Questions and answers on an antibody interface with a STAS domain protein

The target is a STAS domain-containing protein from Rheinheimera, and the binder is an antibody Fv, a heavy-chain and a light-chain variable domain. Everything here, structures and verdicts alike, is computed; nothing has been measured. Numbering runs sequentially along each chain shown.

Target sequence: MSVQITPKADFLVVEFGHDLTIFTVRDCYEALKKLTSMTMEKVILDLSAVNDFDSSGVQLVLWVMQHHKDKNFTLTHSENPAVSRVFQLYSLDFTSDAAAI

Starting design: VH: QVQLVQSGAEVKKPGASVKVSCKASGYTFTDYYISWVRQAPGQGLEWMGVIRTSRSLYYAQKLQGRVTMTTDTSTSTAYMELRSLRSDDTAVYYCARFDDQYADVWGQGTTVTVSS VL: DIQMTQSPSSLSASVGDRVTITCRASEDLFILVSWYQQKPGKAPKLLIYATDNLQTGVPSRFSGSGSGTDFTLTISSLQPEDFATYYCQQIWGSVTFGQGTKLEIK

Predicted structure:
């Protein structure tokens, strides 16, 4: 399972699977297009389960935030070592729980 | 210190298959991707696919059905097999180590010539 | 798949010139671009990764920039050893190289 979107009372949780890489990013991309039809404004992007992450993953995360400007995104667990190492290579910092767009 | 050494030049007939090897040394083989890139004479670089393990691989759409990429972790060797060869498969075939999706170390190249 | 279109396809310049090579992506998906140099008979060599990061051992006269769909490689003061073909590369679910730019030094 590449990504799961779970509605909560007043926000959406986007849980990424174990791999967010060149091998999985297309499946994630197609699944995340469903956000267009969802009306909730608040969205949590949860990276806690990610064990394998590369530059395709970085590009997907940036794309989903840019493509859905009608939503307020919060990245959680960006300090996850598998993820933070790659973000640092691209000089990206999400540790303040704010999008670095 | 980090090296990728490829197998030697091959001459093949149309319809045959070719299998190129790429032996890695100087790093932990399973920590990095190996990508395969080819270059026809006088042409640009064409990506063929990328592999890390037998379950972590992705082929270029143009080559789906004709290409198989594998690894042998016990020998730190990657393989690329191209089947049903045509004359326009004549090229230099490179393997490259990908450090987060960019190719920081390249093999020396393997010339494959497809002619009757 | 995202196509990368390089321009110009070839150019001639003098030692000391500033040279700019561009690469345009077919879609704006927050593409990160890498640049490679290839000399005749040799494997490509990585110059720039993730749009603007200089690879270790690459001279500082090389730089990268860009965002969205437009990306550039700049050589601030061209040297004789910079005669080569240059390729951009993107990674978004697949890998695509630009067609290449042949740089000839007069």
């Amino acid at each position: 399972m590449s990504v799961q979107i779970t509605p909560k009372a007043d926000f959406l949780v986007v849980e990424f699977g174990h791999d967010l890489t060149i091998f999985t990013v297309r499946d994630c991309y197609e699944a995340l297009k469903k956000l267009t039809s969802m009306t909730m404004e608040k969205v949590i992007l949860d990276l806690s389960a990610v064990n394998d992450f590369d530059s395709s993953g970085v590009q997907l995360v940036l794309w989903v935030m840019q493509h859905h400007k009608d939503k307020n995104f919060t990245l959680t667990h960006s300090e996850n070592p598998a993820v933070s190492r790659v973000f640092q290579l691209y000089s990206l910092d999400f540790t303040s729980d704010a999008a670095a767009i | 210190q980090v090296q990728l050494v490829q197998s030697g030049a091959e001459v093949k007939k149309p319809g045959a298959s070719v299998k190129v090897s790429c032996k890695a040394s100087g790093y932990t083989f399973t920590d990095y991707y190996i990508s395969w890139v080819r270059q026809a004479p006088g042409q640009g670089l064409e990506w063929m696919g990328v592999i890390r393990t037998s379950r972590s691989l992705y082929y270029a759409q143009k080559l789906q059905g004709r290409v198989t990429m594998t690894t042998d972790t016990s020998t730190s060797t990657a393989y690329m097999e191209l089947r049903s060869l045509r004359s326009d498969d004549t090229a230099v075939y490179y393997c490259a180590r990908f450090d987060d999706q960019y190719a920081d170390v390249w093999g020396q190249g393997t010339t494959v010539t497809v002619s009757s | 798949d995202i196509q990368m279109t390089q321009s110009p396809s070839s150019l001639s310049a003098s030692v000391g010139d500033r040279v700019t090579i561009t690469c345009r992506a077919s879609e704006d998906l927050f593409i990160l671009v890498s640049w490679y140099q290839q000399k005749p008979g040799k494997a490509p060599k990585l110059l720039i990764y993730a749009t603007d990061n200089l690879q270790t051992g690459v001279p500082s006269r090389f730089s990268g920039s860009g965002s969205g769909t437009d990306f550039t490689l700049t050589i601030s003061s061209l040297q004789p050893e910079d005669f080569a073909t240059y390729y951009c590369q993107q990674i978004w679910g697949s890998v695509t190289f630009g067609q290449g730019t042949k740089l000839e030094i007069k």

The site combines target helix residues, among them Arg26, Tyr29, Ser55, Gln59, Trp63 and Tyr90, with loop residues Ile22, Phe23, Asp52 and Asp54. It therefore offers greasy and aromatic surface beside acidic groups. In the starting model, the heavy chain covers Ile22, Phe23 and the acidic loop, while the light chain covers Tyr29, Gln59 and Trp63. Each candidate below is compared with the incumbent, the best design so far.

Q: In the starting design, how does light-chain Trp92Asn + Ser94Asp, both in CDR-L3, fare?
A: The pair is disfavored by the calculation, and the incumbent stays. Trp92 lies against target Tyr29, Gln59, Leu60 and Trp63, while Ser94 only grazes Ile22 and Arg26. The candidate's model is too uncertain to assign contacts to either new residue. Small, polar asparagine probably cannot replace the broad tryptophan surface, though the two replacements are not separated.

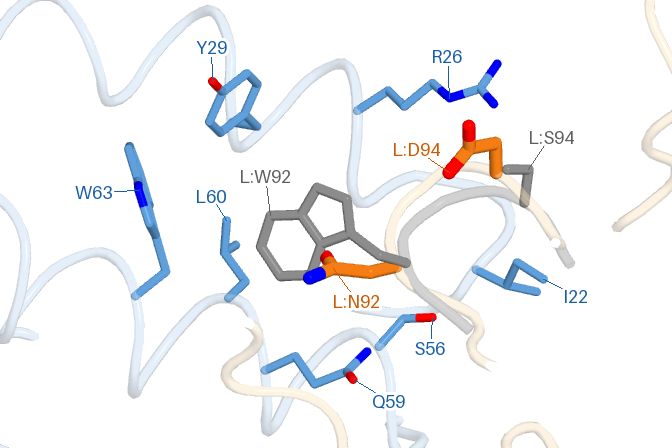
Light-chain Trp92Asn + Ser94Asp on the earlier pose, old side chains gray, new ones orange, and target residues including Tyr29, Gln59 and Trp63 blue. Only one of the repeated predictions is pictured each time, with dashes for its possible hydrogen bonds; only those that persist from model to model count as bonds in the text.

Q: What does heavy-chain Ser56Ile (CDR-H2) + Tyr102Met (CDR-H3) do?
A: The calculation disfavors it, so the incumbent is unchanged. Ser56 sits against target Phe23, but Ile56 merely brushes it. Tyr102 has only a marginal touch on Tyr90, which Met102 loses. The whole pose shifts, and heavy-chain Gln101 gives up its hydrogen bond to and packing against Asp54. The bulk of isoleucine may be unwelcome here, but the joint test cannot prove it.

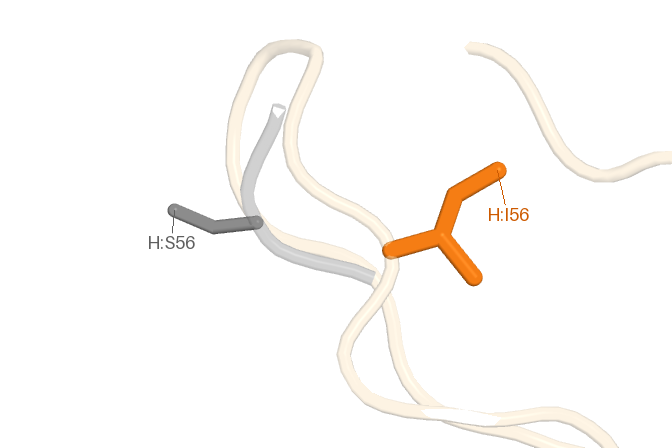
Heavy-chain Ser56Ile, with the old binder laid onto the new pose and no target residue close enough to be drawn.

Q: Does light-chain Leu32Tyr, in CDR-L1, change the verdict?
A: It is neither favored nor disfavored by the calculation, and Leu32 stays. Tyr32 keeps the backbone hydrogen bond to target Gln59 and the packing against Gln59 and Tyr90, which plausibly explains the tie. Elsewhere, heavy-chain Gln101 loses its contacts with Asp54, and light-chain Ala50 leaves Tyr90.

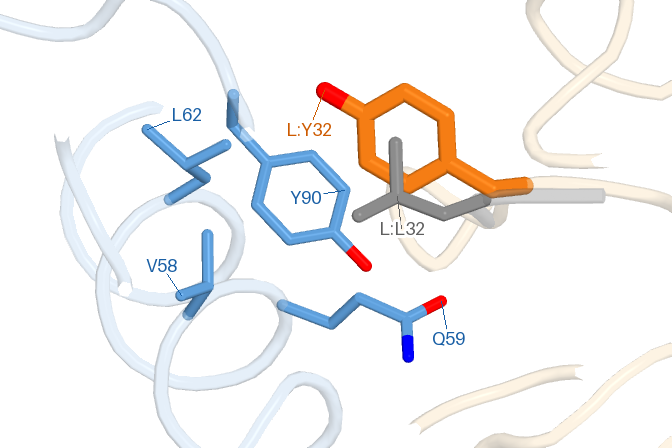
Light-chain Leu32Tyr near target Val58, Gln59, Leu62 and Tyr90.

Q: What happens with heavy-chain Tyr58Asn (CDR-H2) + Gln101Thr (CDR-H3) and light-chain Trp92Phe (CDR-L3)?
A: This candidate is favored by the calculation and becomes the incumbent, with all its replacements carried forward. Tyr58 packs against target Phe23 and hydrogen-bonds to Arg26; Asn58 keeps the Arg26 bond and adds one to the backbone of Ile22. Thr101 only skims Ser55, giving up Gln101's contacts with Ile22 and Asp54. Phe92 still covers Tyr29, Gln59 and Trp63, but not Leu60. The polar fit of asparagine may help, yet the gain belongs to the group.

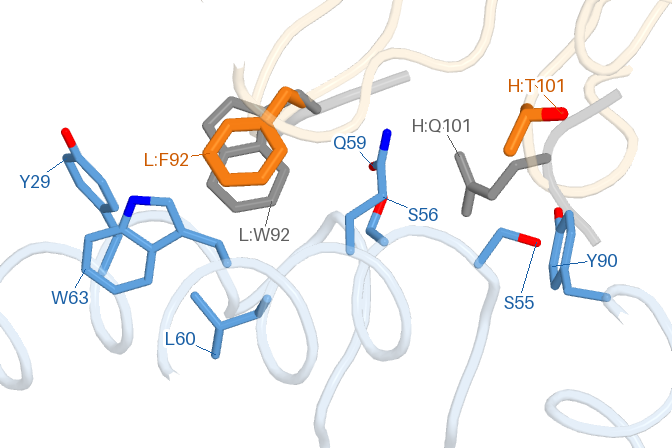
Light-chain Trp92Phe and heavy-chain Gln101Thr, with target residues including Tyr29, Ser55, Gln59 and Trp63.

Q: How is heavy-chain Ile34Met, in CDR-H1, judged?
A: The calculation sees no real difference, and Ile34 remains. Neither side chain has a steady contact with the target, so one nonpolar residue probably stands in for the other. Heavy-chain Thr101 does settle against target Ser55, without a visible benefit.

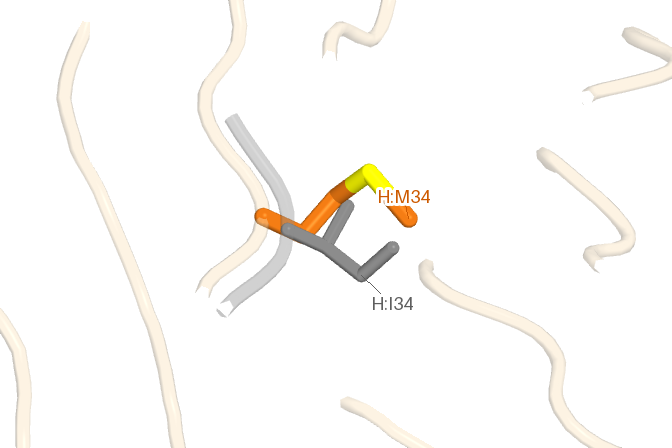
Heavy-chain Ile34Met, with no target residue close enough to be drawn.

Q: And heavy-chain Leu57Ile, in CDR-H2?
A: Again the verdict is level, so Leu57 is kept. Both residues make only slight contact with target Phe23. Their similar size and greasiness are a likely reason.

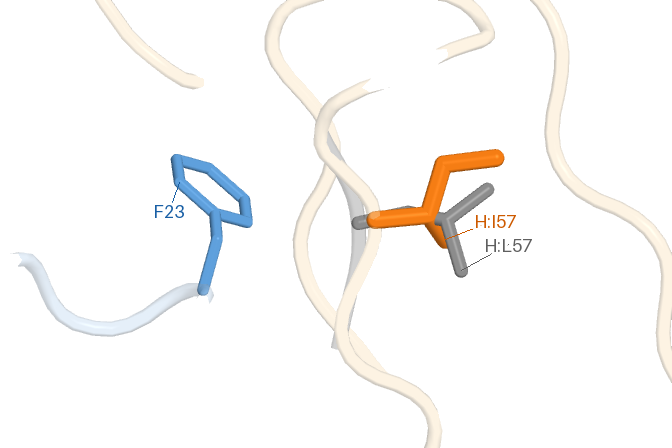
Heavy-chain Leu57Ile beside target Phe23.

Q: What is the effect of heavy-chain Ile51Leu (CDR-H2) + light-chain Phe92Met (CDR-L3)?
A: The pair is neither favored nor disfavored by the calculation, and neither replacement is adopted. Residue 51 grazes target Phe23 in both forms. Met92 retains Phe92's contacts with Tyr29, Gln59 and Trp63 and also reaches Leu60. Light-chain Ile31 gains contacts with Val58 and Gln59, while Leu32 leaves Tyr90. Why the added contacts bring no advantage is not clear from the model.

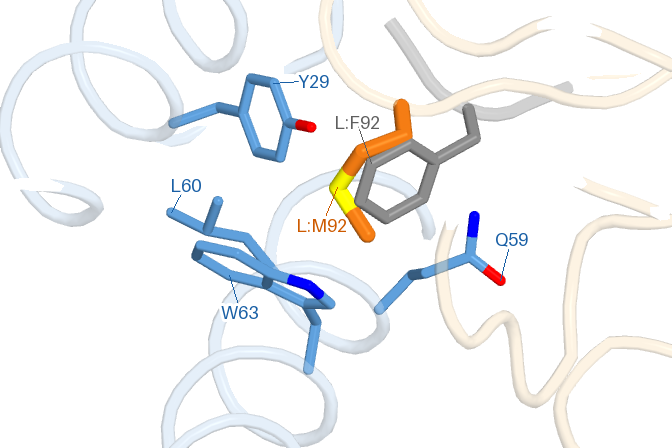
Light-chain Phe92Met near target Tyr29, Gln59, Leu60 and Trp63.

Q: How does heavy-chain Asn58Thr + Thr101Ser, combined with light-chain Phe92Trp, compare?
A: The calculation disfavors it, and the incumbent holds. Thr58 loses Asn58's hydrogen bonds to target Arg26 and the Ile22 backbone, leaving a faint touch on Phe23. Ser101, like Thr101, only skims Ser55. Trp92 regains Leu60, but light-chain Phe30 loses its backbone hydrogen bond to Gln59. The lost polar contacts at position 58 are a plausible cause, not an isolated one.

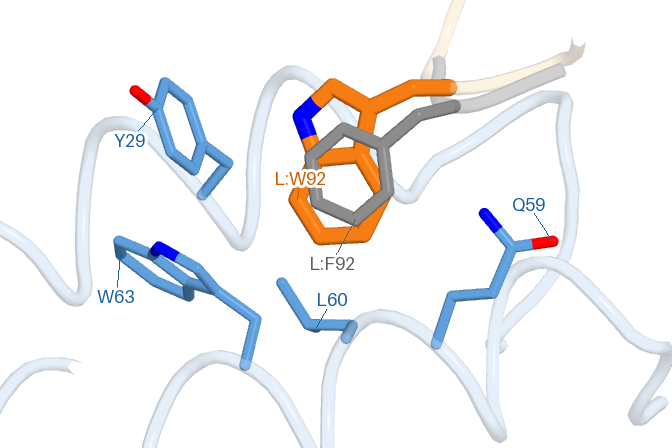
Light-chain Phe92Trp near target Tyr29, Gln59, Leu60 and Trp63.

Q: What if heavy-chain Tyr59, in CDR-H2, is trimmed by Tyr59Ala?
A: The result is a tie, and Tyr59 stays. Its marginal touch on target Arg26 disappears. Heavy-chain Arg55 gains a salt bridge with target Asp19 and packing against Phe23, while heavy-chain Val50, Arg52 and Ser56 all lose their packing there. These changes may offset one another.

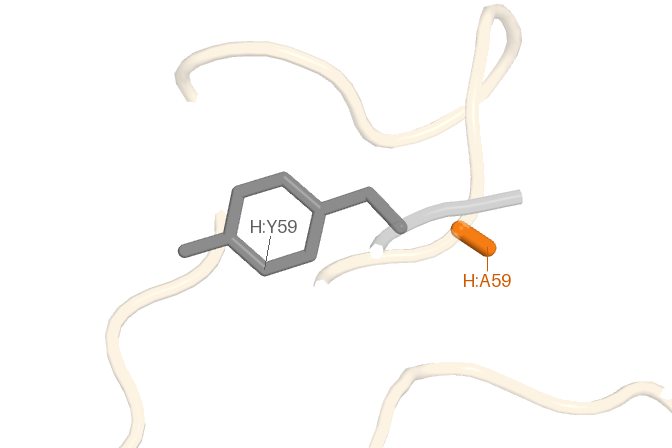
Heavy-chain Tyr59Ala, with no target residue close enough to be drawn.

Q: How does heavy-chain Tyr33Arg, in CDR-H1, fare near the acidic loop?
A: It is strongly disfavored by the calculation, and Tyr33 is retained. Tyr33 packs against target Ile22 and Phe23 and hydrogen-bonds to Asp54. Arg33 instead forms salt bridges with Asp52 and Asp54, but the pose shifts and neighboring heavy-chain residues lose packing on Ile22 and Phe23. Added charge apparently does not repay the lost aromatic contact.

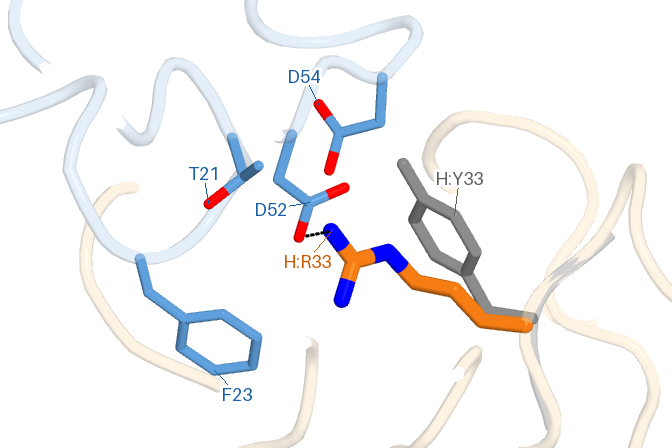
Heavy-chain Tyr33Arg, with the old binder laid onto the new pose and target Thr21, Phe23, Asp52 and Asp54 drawn.

Q: What does heavy-chain Arg52Pro (CDR-H2) + light-chain Ile91Phe (CDR-L3) do?
A: This candidate is strongly disfavored by the calculation, and neither replacement is kept. Pro52 still rests against target Phe23 but cannot keep Arg52's salt bridge with target Asp52, as proline has no charge. Phe91 trades contacts with Ile22 and Gln59 for a set around Ser55, Ser56 and Gln59. Heavy-chain Asp100 also loses its hydrogen bond to the Ser55 backbone. The share of each replacement is unknown.

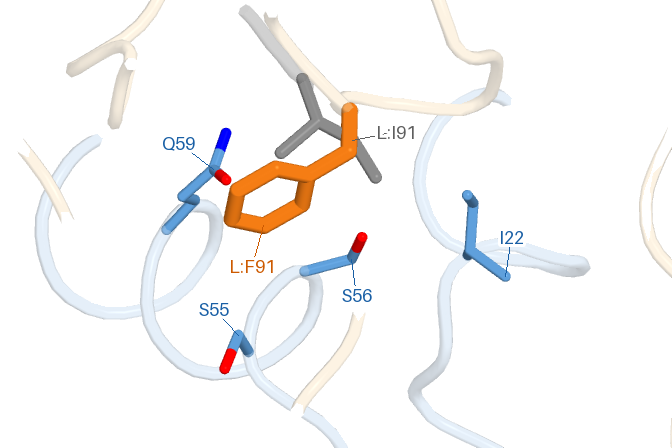
Light-chain Ile91Phe near target Ile22, Ser55, Ser56 and Gln59.

Q: Does a nonpolar side chain serve at heavy-chain position 33, as in Tyr33Ile?
A: No: the calculation strongly disfavors this one too, and Tyr33 stays. Ile33 keeps contact with target Phe23 but loses Ile22 and the hydrogen bond to Asp54. Heavy-chain Asp100 also gives up contacts with Ser55. Isoleucine lacks both the aromatic ring and the polar group of tyrosine, which probably matters.

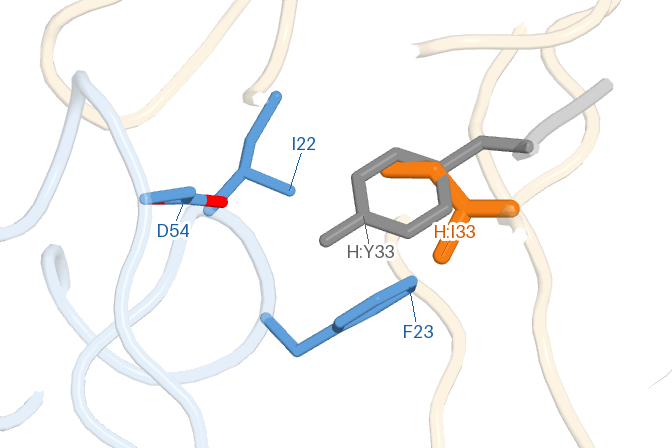
Heavy-chain Tyr33Ile near target Ile22, Phe23 and Asp54.

Q: What follows from reversing the charge in CDR-H3 with heavy-chain Asp100Lys?
A: The calculation rates it about level, so Asp100 remains. Asp100 hydrogen-bonds to target Ser55 but lies close to Asp54, a like charge. Lys100 packs against Asp54 and holds Ser55 through its own backbone. Relief of repulsion may be balanced by the loss of the side-chain hydrogen bonds.

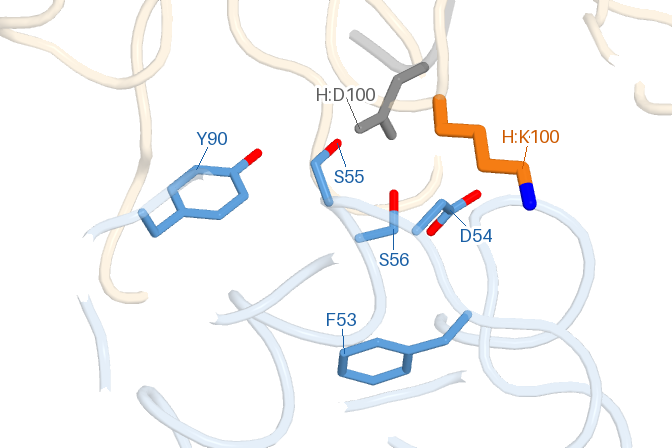
Heavy-chain Asp100Lys near target Phe53, Asp54, Ser55, Ser56 and Tyr90.

Q: How does heavy-chain Asp100Glu (CDR-H3) + light-chain Gly93Leu (CDR-L3) compare?
A: It is favored by the calculation and becomes the incumbent, carrying both replacements forward. Glu100 makes a backbone hydrogen bond to target Ser55 and a salt bridge with Arg85. Gly93 offers only a backbone hydrogen bond to Arg26, whereas Leu93 packs against Val25, Arg26 and Tyr29. The added nonpolar surface may contribute, but the credit is shared.

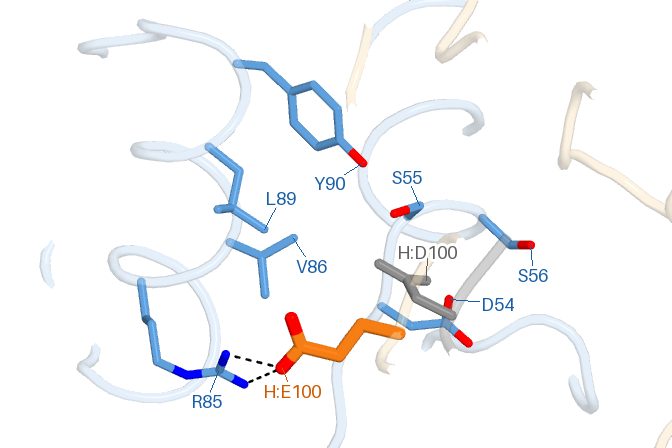
Heavy-chain Asp100Glu, with target residues including Asp54, Ser55, Arg85 and Tyr90.

Q: What happens when light-chain Leu32, in CDR-L1, loses its side chain through Leu32Gly?
A: The replacement is favored by the calculation and joins the incumbent. Leu32's backbone hydrogen bond to target Gln59 and packing on Tyr90 vanish, and Gly32 has no steady contact. Meanwhile, heavy-chain Glu100 exchanges its Arg85 salt bridge for packing on Asp54 and a side-chain hydrogen bond to the Ser55 backbone, and heavy-chain Gln61 meets Arg26. The gain belongs to this single replacement, but the contacts do not clearly explain it.

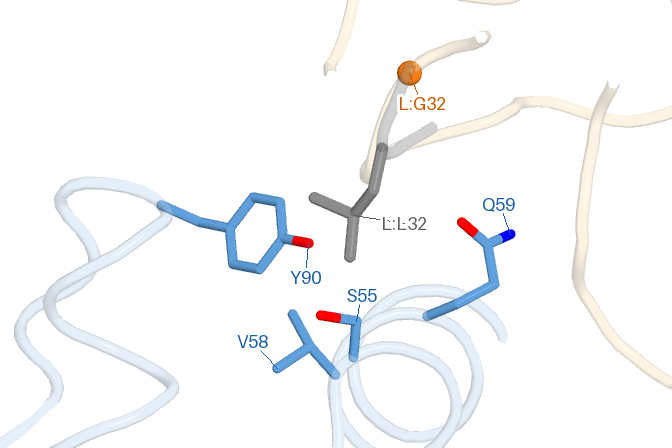
Light-chain Leu32Gly near target Ser55, Val58, Gln59 and Tyr90.

Q: How does heavy-chain Asn58Tyr (CDR-H2), with light-chain Ile31Val (CDR-L1) + Leu93Gly (CDR-L3), fare?
A: It is strongly disfavored by the calculation, and the incumbent stands. Tyr58 swaps a hydrogen bond to the Ile22 backbone for contacts with target Asp19, Phe23 and Thr24. Val31 loses Ile31's contacts with Ser55, Val58, Gln59 and Tyr90, and Gly93 loses Leu93's packing. The pose shifts, and heavy-chain Tyr33 loses Ile22 and Asp54. Reduced nonpolar surface on the light chain may contribute, but no single replacement can be blamed.

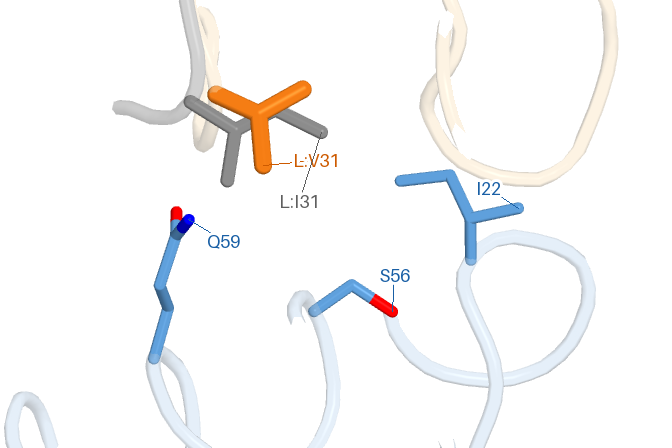
Light-chain Ile31Val, with the old binder laid onto the new pose and target Ile22, Ser56 and Gln59 drawn.

The overall best is thus the candidate that added light-chain Leu32Gly. It also carries heavy-chain Tyr58Asn, Gln101Thr and Asp100Glu and light-chain Trp92Phe and Gly93Leu, and is strongly favored by the calculation over the starting design.

Final design: VH: QVQLVQSGAEVKKPGASVKVSCKASGYTFTDYYISWVRQAPGQGLEWMGVIRTSRSLNYAQKLQGRVTMTTDTSTSTAYMELRSLRSDDTAVYYCARFDETYADVWGQGTTVTVSS VL: DIQMTQSPSSLSASVGDRVTITCRASEDLFIGVSWYQQKPGKAPKLLIYATDNLQTGVPSRFSGSGSGTDFTLTISSLQPEDFATYYCQQIFLSVTFGQGTKLEIK

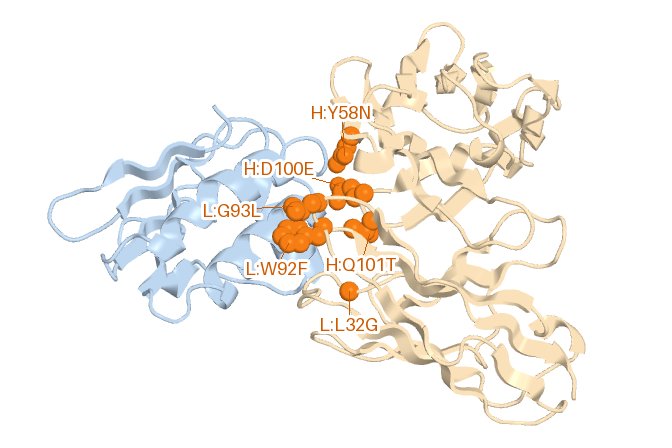
The whole final complex, target pale blue and binder pale orange, with side chains that differ from the start as orange spheres.

What does this target want from a binder? The predictions most clearly favor tyrosine at heavy-chain 33, where it meets Ile22, Phe23 and Asp54; neither arginine's charge nor isoleucine's greasiness substitutes. At heavy-chain 58, they lean toward asparagine, a compact polar residue that reaches the Ile22 backbone, though every test there was a joint one. Heavy-chain 100 should engage Ser55: aspartate and lysine rate alike, and glutamate appears in a favored pair. Light-chain 92 suits a large nonpolar side chain beside Tyr29, Gln59 and Trp63; phenylalanine and methionine look interchangeable, while asparagine appears only in a disfavored pair. Leucine at light-chain 93 adds useful-looking packing on Val25, Arg26 and Tyr29, but is never tested alone. Glycine is favored over leucine at light-chain 32, so more side chain is not always better. It seems prudent to keep heavy-chain Ser56 and Arg52 and light-chain Ile31 and Ile91, since changes there occur only in disfavored combinations. Heavy-chain 34, 57 and 59, which barely meet the target, tolerate the replacements tried.